# Nanobody mutations against a bacterial acetyltransferase

The target is a bacterial [ribosomal protein bS18]-alanine N-acetyltransferase.

Target sequence: MTEHDLLEVVEIEEESGLSRWGWAAYYAELQGNNRDLMLVARAPESKAPRVSHKLASYIVARVGANELHINNVAVRERYRRQGIGLTLLGRILEVGRRRGVNAAFLELRAGNAAALSLYEKCGFRVTARRQNYYSEPTEDALVMTIQLGRNA

Starting nanobody, numbered sequentially along the chain: QVQLQESGGGLVQPGGSLRLSCAASGRSISTYNVSWFRQAPGKEREFVATAFRPGGVTFYADSVQGRFTVSRDNAKNTVYLQMNSLKPEDTAVYYCAISEAHSNPLDPDYWGQGTQVTVSS

Here is the predicted structure of the unmutated complex.
């Protein structure tokens, strides 16, 4: 991911109803030590409209306290079911392992069956439910985790 | 059964370019995600790039983004890795690998034998 991707990343964030980081937070993260945790898959030029479709998908994560928090992952609807989300998630988990991270976790809307299925394929398990965690609309979150340690 | 054969490796100066080819036989690559990996001596094998099926979507490791281009020619049953602005750090054995769309592309189902790329100052 580069600074030139960020307008489209924010667009995908908004279209997907994800937790808002916004442009400034993504830009600040790119300047820090987490650039290797900010990944994009790129759409083909011949298929993407000029105005909005350089990116097919993105993922961002942060490391803190030996844990990897997957903050946002999205695949544009037209590119789903091609293994893109699984690849970006798998790559983020591998980067986390190389950084010495012992576990990864994320939150998702409880009604997001597609995201739940994707995370389960990566080896995540539901470990908690947070009542009324999301707003607009109000919805519970599922907390999912995976162990990344050598003996996990 | 599928067999993958890489070619196009060699010795190149820093800043130079190489094009690797991965020819498949036994199965059509049109139904697979095709990835490139590399392994330098004494290091773990690392991900380089993926060309997703049915084609067009690509994903790159940060270390090669903007310098390497993965492409596929389904009619020739071949995947290419165009490597530009090569650095000594790109020295490795390069492997192509394929995975089904429901498989983890980072744990591929089939591997090639590898081709050596050496970037020497």
């Amino acid at each position: 991911m580069t600074e030139h991707d960020l307008l489209e990343v924010v667009e995908i964030e908004e279209e997907s109803g994800l937790s808002r980081w916004g442009w400034a937070a993504y830009y600040a993260e790119l300047q820090g030590n987490n650039r290797d945790l900010m990944l994009v898959a790129r759409a083909p030029e011949s298929k993407a409209p000029r105005v909005s479709h350089k990116l097919a998908s993105y993922i961002v994560a942060r490391v803190g306290a030996n844990e990897l928090h997957i903050n946002n992952v999205a695949v544009r609807e037209r590119y789903r079911r091609q293994g893109i989300g699984l690849t970006l998630l798998g790559r983020i988990l591998e980067v986390g392992r190389r950084r010495g991270v012992n576990a990864a976790f994320l939150e998702l809307r409880a009604g997001n069956a597609a995201a739940l299925s994707l995370y389960e394929k990566c080896g995540f398990r539901v470990t908690a439910r947070r009542q009324n965690y999301y707003s607009e609309p109000t919805e519970d979150a599922l907390v999912m985790t995976i162990q990344l340690g050598r003996n996990a | 059964q599928v067999q993958l054969q890489e070619s196009g490796g060699g010795l190149v100066q820093p800043g130079g370019s190489l094009r690797l080819s991965c020819a498949a036989s036994g199965r059509s690559i049109s139904t697979y995600n095709v990835s490139w990996f590399r392994q330098a001596p004494g290091k773990e094998r690392e991900f380089v790039a993926t060309a997703f099926r049915p084609g067009g979507v690509t994903f790159y490791a940060d270390s090669v983004q903007g310098r390497f281009t993965v492409s596929r020619d389904n009619a020739k049953n071949t995947v290419y890795l165009q490597m530009n602005s090569l650095k000594p750090e790109d020295t490795a054995v390069y492997y192509c690998a394929i995975s089904e769309a429901h498989s983890n592309p980072l744990d591929p189902d089939y591997w090639g034998q590898g081709t050596q790329v050496t970037v020497s100052s």

All structures and binding outcomes here are computed, and none has been tested by experiment.

## Trial 1

Problem: The starting nanobody is the first template. What does Gly56→Asn in its CDR2 do?

Solution: Predicted binding is essentially unchanged, so the template stays. Glycine only grazes the target's Arg42, Ala43 and Pro44, and asparagine just brushes Arg42 and Pro44. The binder's Val57 gains contact with target Ala41, to no evident benefit. Position 56 seems to lie at the edge of the interface.

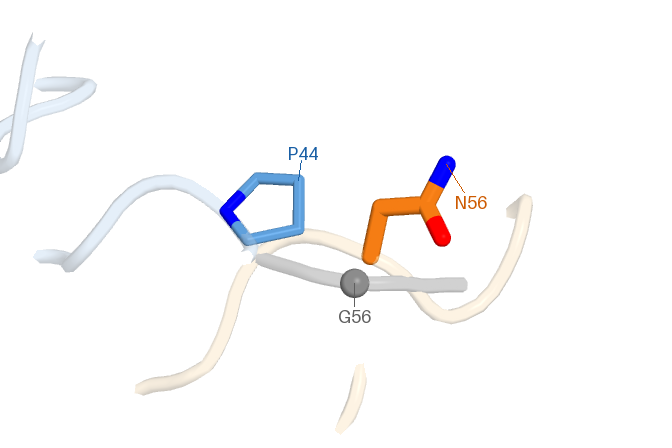
Gly56→Asn beside target Pro44, with the old side chain gray, the new one orange and target residues blue. Here and below, any dashes link polar atoms that lie close in one sampled model; the text follows the consensus of the predictions, so the two can differ.

## Trial 2

Problem: How does Phe52→Met, also in CDR2, compare with the template?

Solution: It comes out far behind in the prediction and is dropped. Phenylalanine rests against the target's Gly83 and the helical residues Ile84 and Thr87, whereas the methionine variant cannot be placed reliably. A flat, rigid ring probably covers this surface better than a flexible chain, although both are hydrophobic.

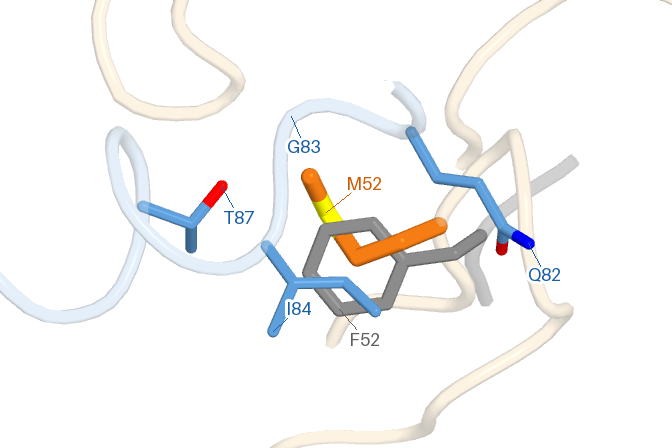
Phe52→Met overlaid on the template's pose, with target Gln82, Gly83, Ile84 and Thr87.

## Trial 3

Problem: What follows from Val57→Thr in CDR2?

Solution: Predicted binding is much weaker, and valine stays. It nestles against the target's Ala56, Tyr79 and Ile84, while threonine yields no dependable model of the complex. The two side chains have nearly the same shape, so the likely cost is putting a hydroxyl into a hydrophobic patch.

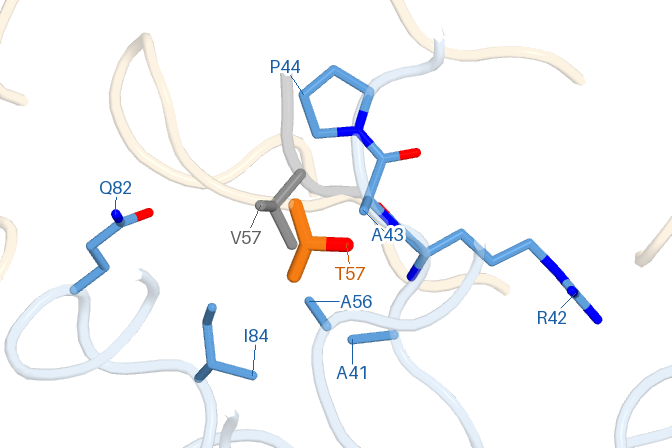
Val57→Thr overlaid on the template's pose, with target residues including Ala56 and Ile84.

## Trial 4

Problem: How does the nanobody fare with Pro54→Trp in CDR2?

Solution: It comes out ahead in the prediction and becomes the template. Proline lies against target Gln82. Tryptophan keeps that contact, reaches Arg78 and Tyr79, and adds a backbone hydrogen bond to Gln82. The binder's Arg53 now hydrogen-bonds to the backbone of target Arg81, and its Val57 meets target Ala41. The gain could come from the larger ring or from freeing the backbone of proline's constraint.

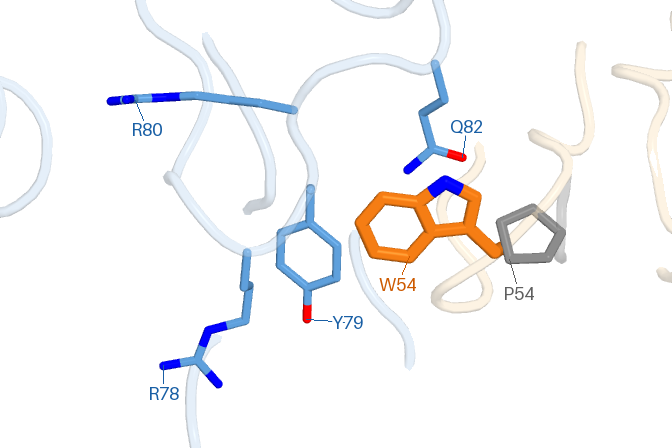
Pro54→Trp with target Arg78, Tyr79, Arg80 and Gln82.

## Trial 5

Problem: What is the effect of Ser103→Leu in CDR3?

Solution: The variant falls far behind in the prediction and is set aside. Serine makes only glancing contact with Leu86 on the target's helix, and with leucine the binding orientation becomes uncertain. So light a contact does not explain the loss, though the loop may lack room for a bulkier residue.

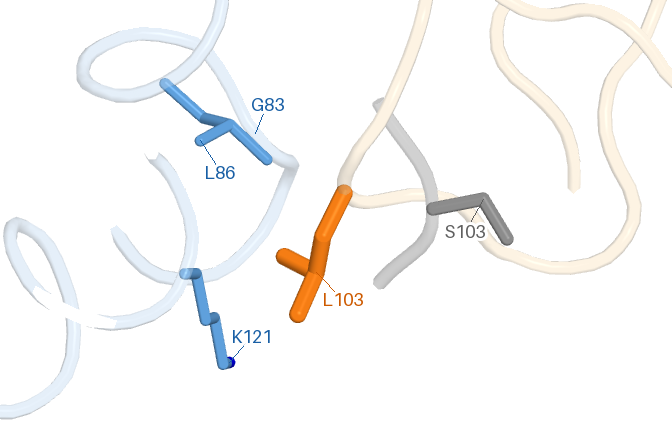
Ser103→Leu overlaid on the template's pose, with target Gly83, Leu86 and Lys121.

## Trial 6

Problem: What does Asn104→Ser do at the next CDR3 position?

Solution: Predicted binding is stronger, and the mutation joins Trp54 in the template. Asparagine presses against target Leu86, which serine only skims. Meanwhile the binder's Phe52 gains contact with target Gln82, and its Val57 loses contact with target Ala41. A smaller side chain may let the loops settle more comfortably against the target.

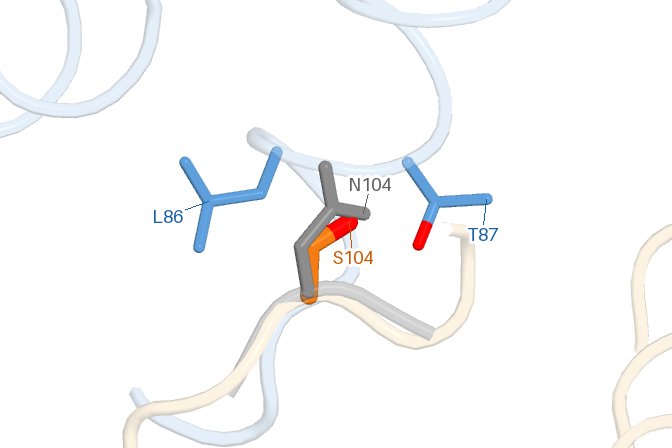
Asn104→Ser with target Leu86 and Thr87.

## Trial 7

Problem: How does Thr58→Tyr in CDR2 turn out?

Solution: Predicted binding is far weaker, so the template is unchanged. Both residues form a backbone-to-backbone hydrogen bond with Arg42, on a target strand. With tyrosine, however, the nanobody shifts and its Phe52 comes away from target Gly83. The large ring may be hard to accommodate even though the hydrogen bond survives.

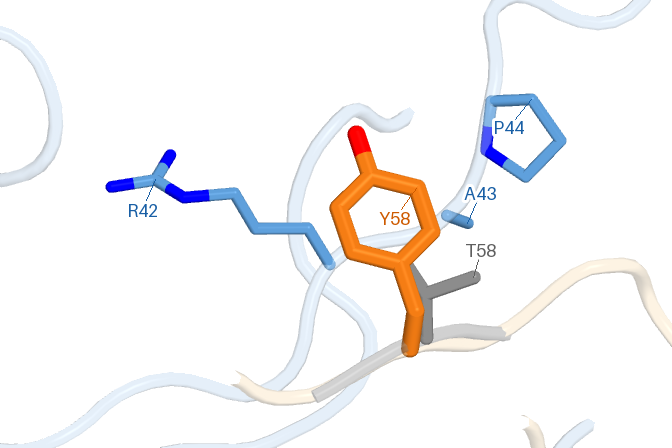
Thr58→Tyr with target Arg42, Ala43 and Pro44.

## Trial 8

Problem: What happens with Pro105→Gly in CDR3?

Solution: It comes out well behind in the prediction, and proline is retained. Proline sits only lightly against target Gly83 and Thr87, yet the glycine variant has no trustworthy placement. Proline restricts a backbone and glycine loosens it, so this residue may matter mainly for holding CDR3 in shape.

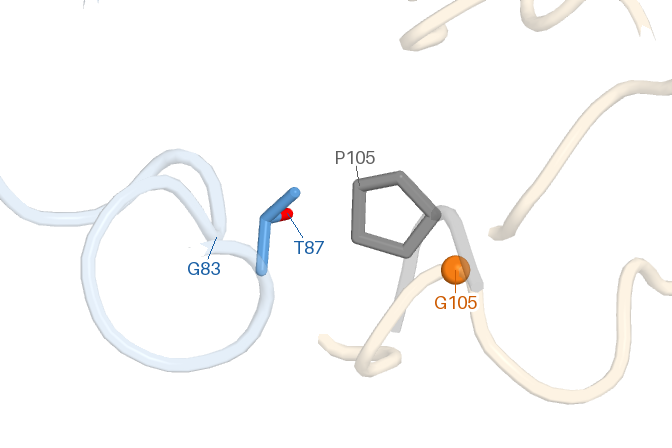
Pro105→Gly overlaid on the template's pose, with target Gly83 and Thr87.

## Trial 9

Problem: What does Thr58→Leu in CDR2 bring?

Solution: Predicted binding is much weaker, and Thr58 remains. The template's backbone pairs here with target Arg42, but leucine gives no convincing complex. Leucine and tyrosine are both larger than threonine and lack its branch next to the backbone. A compact, β-branched residue plausibly supports the extended conformation that this pairing needs.

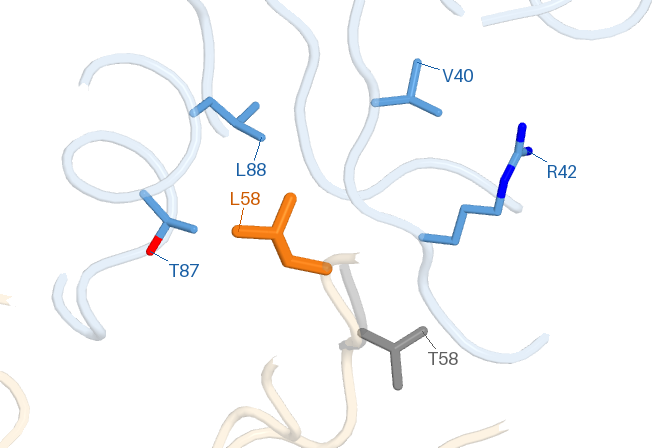
Thr58→Leu overlaid on the template's pose, with target Val40, Arg42, Thr87 and Leu88.

## Trial 10

Problem: How does Ser104→Leu in CDR3 compare with the template?

Solution: The mutation lands far behind in the prediction and is discarded. Serine just reaches target Leu86, and the leucine variant finds no reliable position on the target. With serine ahead of both asparagine and leucine, small size appears to count for more here than matching a hydrophobic neighbor.

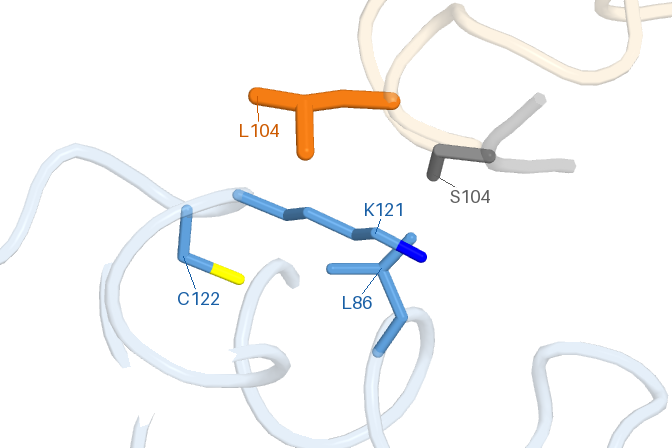
Ser104→Leu with target Leu86, Lys121 and Cys122.

## Trial 11

Problem: What is the result of Arg53→His in CDR2?

Solution: Predicted binding is weaker, so arginine stays. Arginine hydrogen-bonds to the backbone of target Arg81 and uses its own backbone to bond with Gln82. Histidine still leans on Gln82 but makes neither bond, perhaps partly because it is shorter. The binder's Phe52 and Trp54 also lose their packing against target Gly83 and Gln82, respectively. A new backbone hydrogen bond between binder Ala101 and target Gly83 apparently does not compensate.

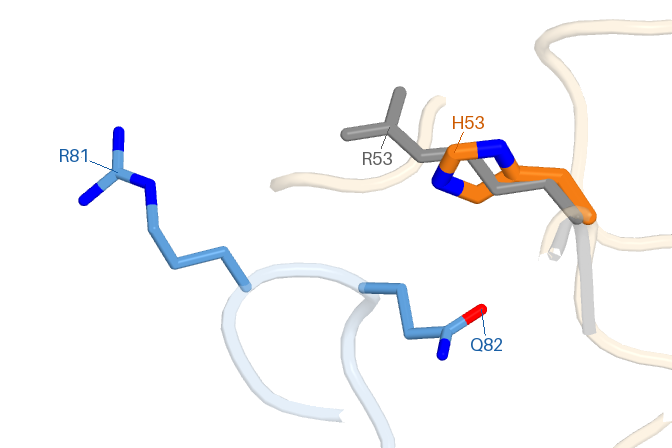
Arg53→His with target Arg81 and Gln82.

## Trial 12

Problem: What does Trp54→Glu in CDR2 do?

Solution: It comes out ahead in the prediction, giving a template with Glu54 and Ser104. In the outgoing template, tryptophan lies against target Arg81 and Gln82. Glutamate gives up this packing but keeps the backbone hydrogen bond to Gln82, and the binder's Ser104 now settles against target Leu86.

The ring is therefore dispensable, and the backbone bond shared by tryptophan and glutamate may explain their advantage over proline. A negative charge could also suit this arginine-rich stretch of the target, although no salt bridge appears.

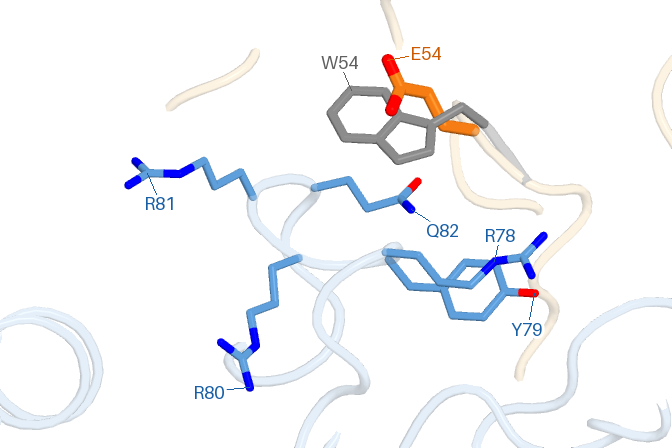
Trp54→Glu with target Arg78, Tyr79, Arg80, Arg81 and Gln82.

## Trial 13

Problem: How does Val57→Leu in CDR2 fare?

Solution: Predicted binding is far weaker, and valine is kept. Leucine still meets target Ala56 and Tyr79 but trades Ile84 for Ala43. The binder also loses the packing of Phe52 on target Gly83, the packing of Ser104 on target Leu86, and the backbone bond from Arg53 to target Gln82. Taken with the threonine result, this suggests a site that needs both valine's compact shape and its nonpolar character.

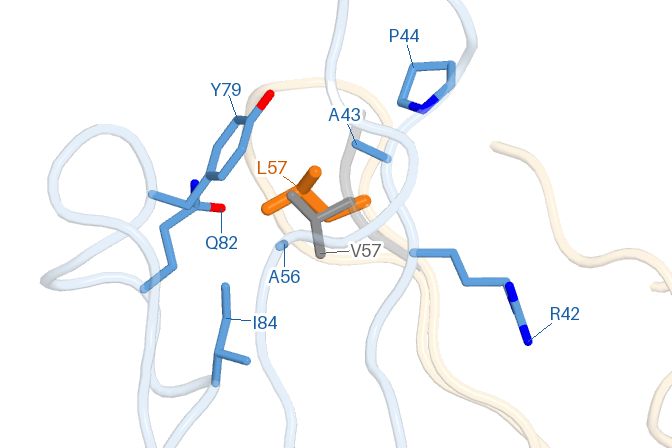
Val57→Leu with target residues including Ala43, Ala56, Tyr79 and Ile84.

## Trial 14

Problem: What difference does His102→Gln in CDR3 make?

Solution: The variant comes out about level in the prediction, and the template keeps histidine. Neither side chain holds a lasting contact with the target, which probably explains why exchanging these polar residues matters so little.

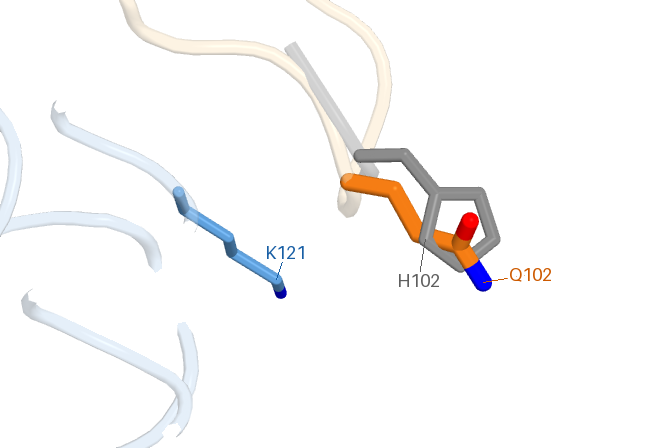
His102→Gln with target Lys121.

## Trial 15

Problem: What follows from Phe59→Gln in CDR2?

Solution: It comes out far behind in the prediction and is not adopted. Phenylalanine spans the target's strand residues Leu39, Val40 and Ala41 and its helix residues Thr87, Leu88 and Arg91. Glutamine holds on to only Leu88 and Arg91, and a polar amide is probably a poor filler for this largely hydrophobic groove.

The binder's Phe52 also loses target Gln82 and Gly83, and its framework Glu44 comes near the like-charged target Glu94. The binder gains a backbone hydrogen bond from Tyr60 to target Arg91 and contact between Val57 and target Ala41, apparently too little to offset this.

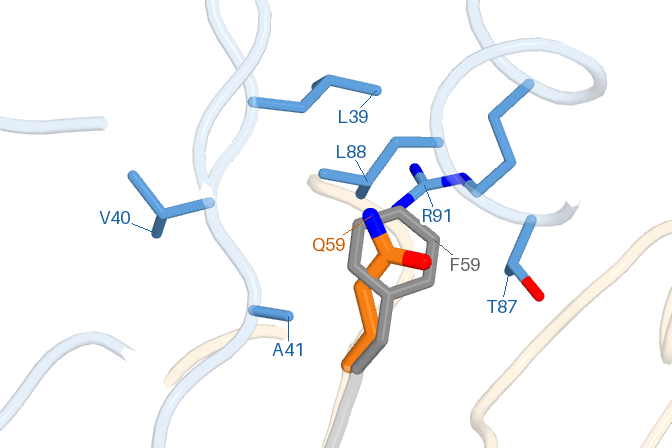
Phe59→Gln with target Leu39, Val40, Ala41, Thr87, Leu88 and Arg91.

## What this target wants

The best design carries Pro54→Glu/Asn104→Ser. Its predicted binding is much stronger than that of the starting nanobody, and its interface is modeled with confidence.

Final sequence: QVQLQESGGGLVQPGGSLRLSCAASGRSISTYNVSWFRQAPGKEREFVATAFREGGVTFYADSVQGRFTVSRDNAKNTVYLQMNSLKPEDTAVYYCAISEAHSSPLDPDYWGQGTQVTVSS

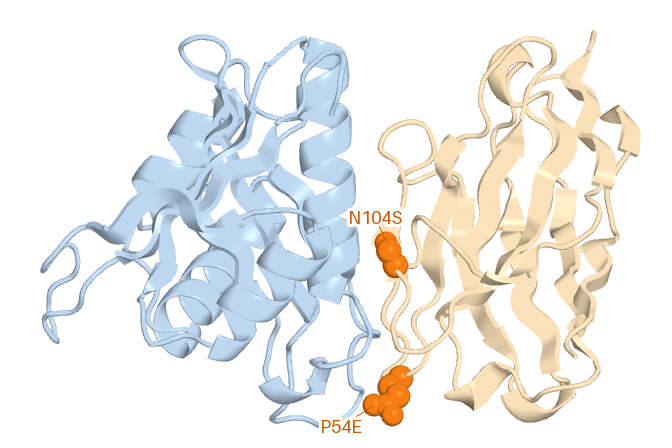
The final complex, with the target pale blue, the binder pale orange and the side chains that differ from the start as orange spheres.

The predictions favor a hydrophobic core in CDR2: aromatic Phe52 over target Gly83, Ile84 and Thr87, compact Val57 against target Ala56, Tyr79 and Ile84, and aromatic Phe59 between the target's strand and helix.

Around that core they favor hydrogen bonds involving backbone atoms. The binder's Thr58 pairs with target Arg42, while its long Arg53 and its Glu54 engage the target's Arg81–Gln82 loop. In CDR3, they favor small serines at 103 and 104 and a rigid proline at 105. The binder's Asn33, Phe47 and Leu106 also contact the target, but their importance is untested. Binder positions 56 and 102 tolerate the polar replacements tried.

The modeled results argue against a flexible or polar substitute for the core phenylalanines, a polar or longer residue at 57, histidine at 53, proline at 54, glycine at 105, and added bulk at 58, 103 or 104.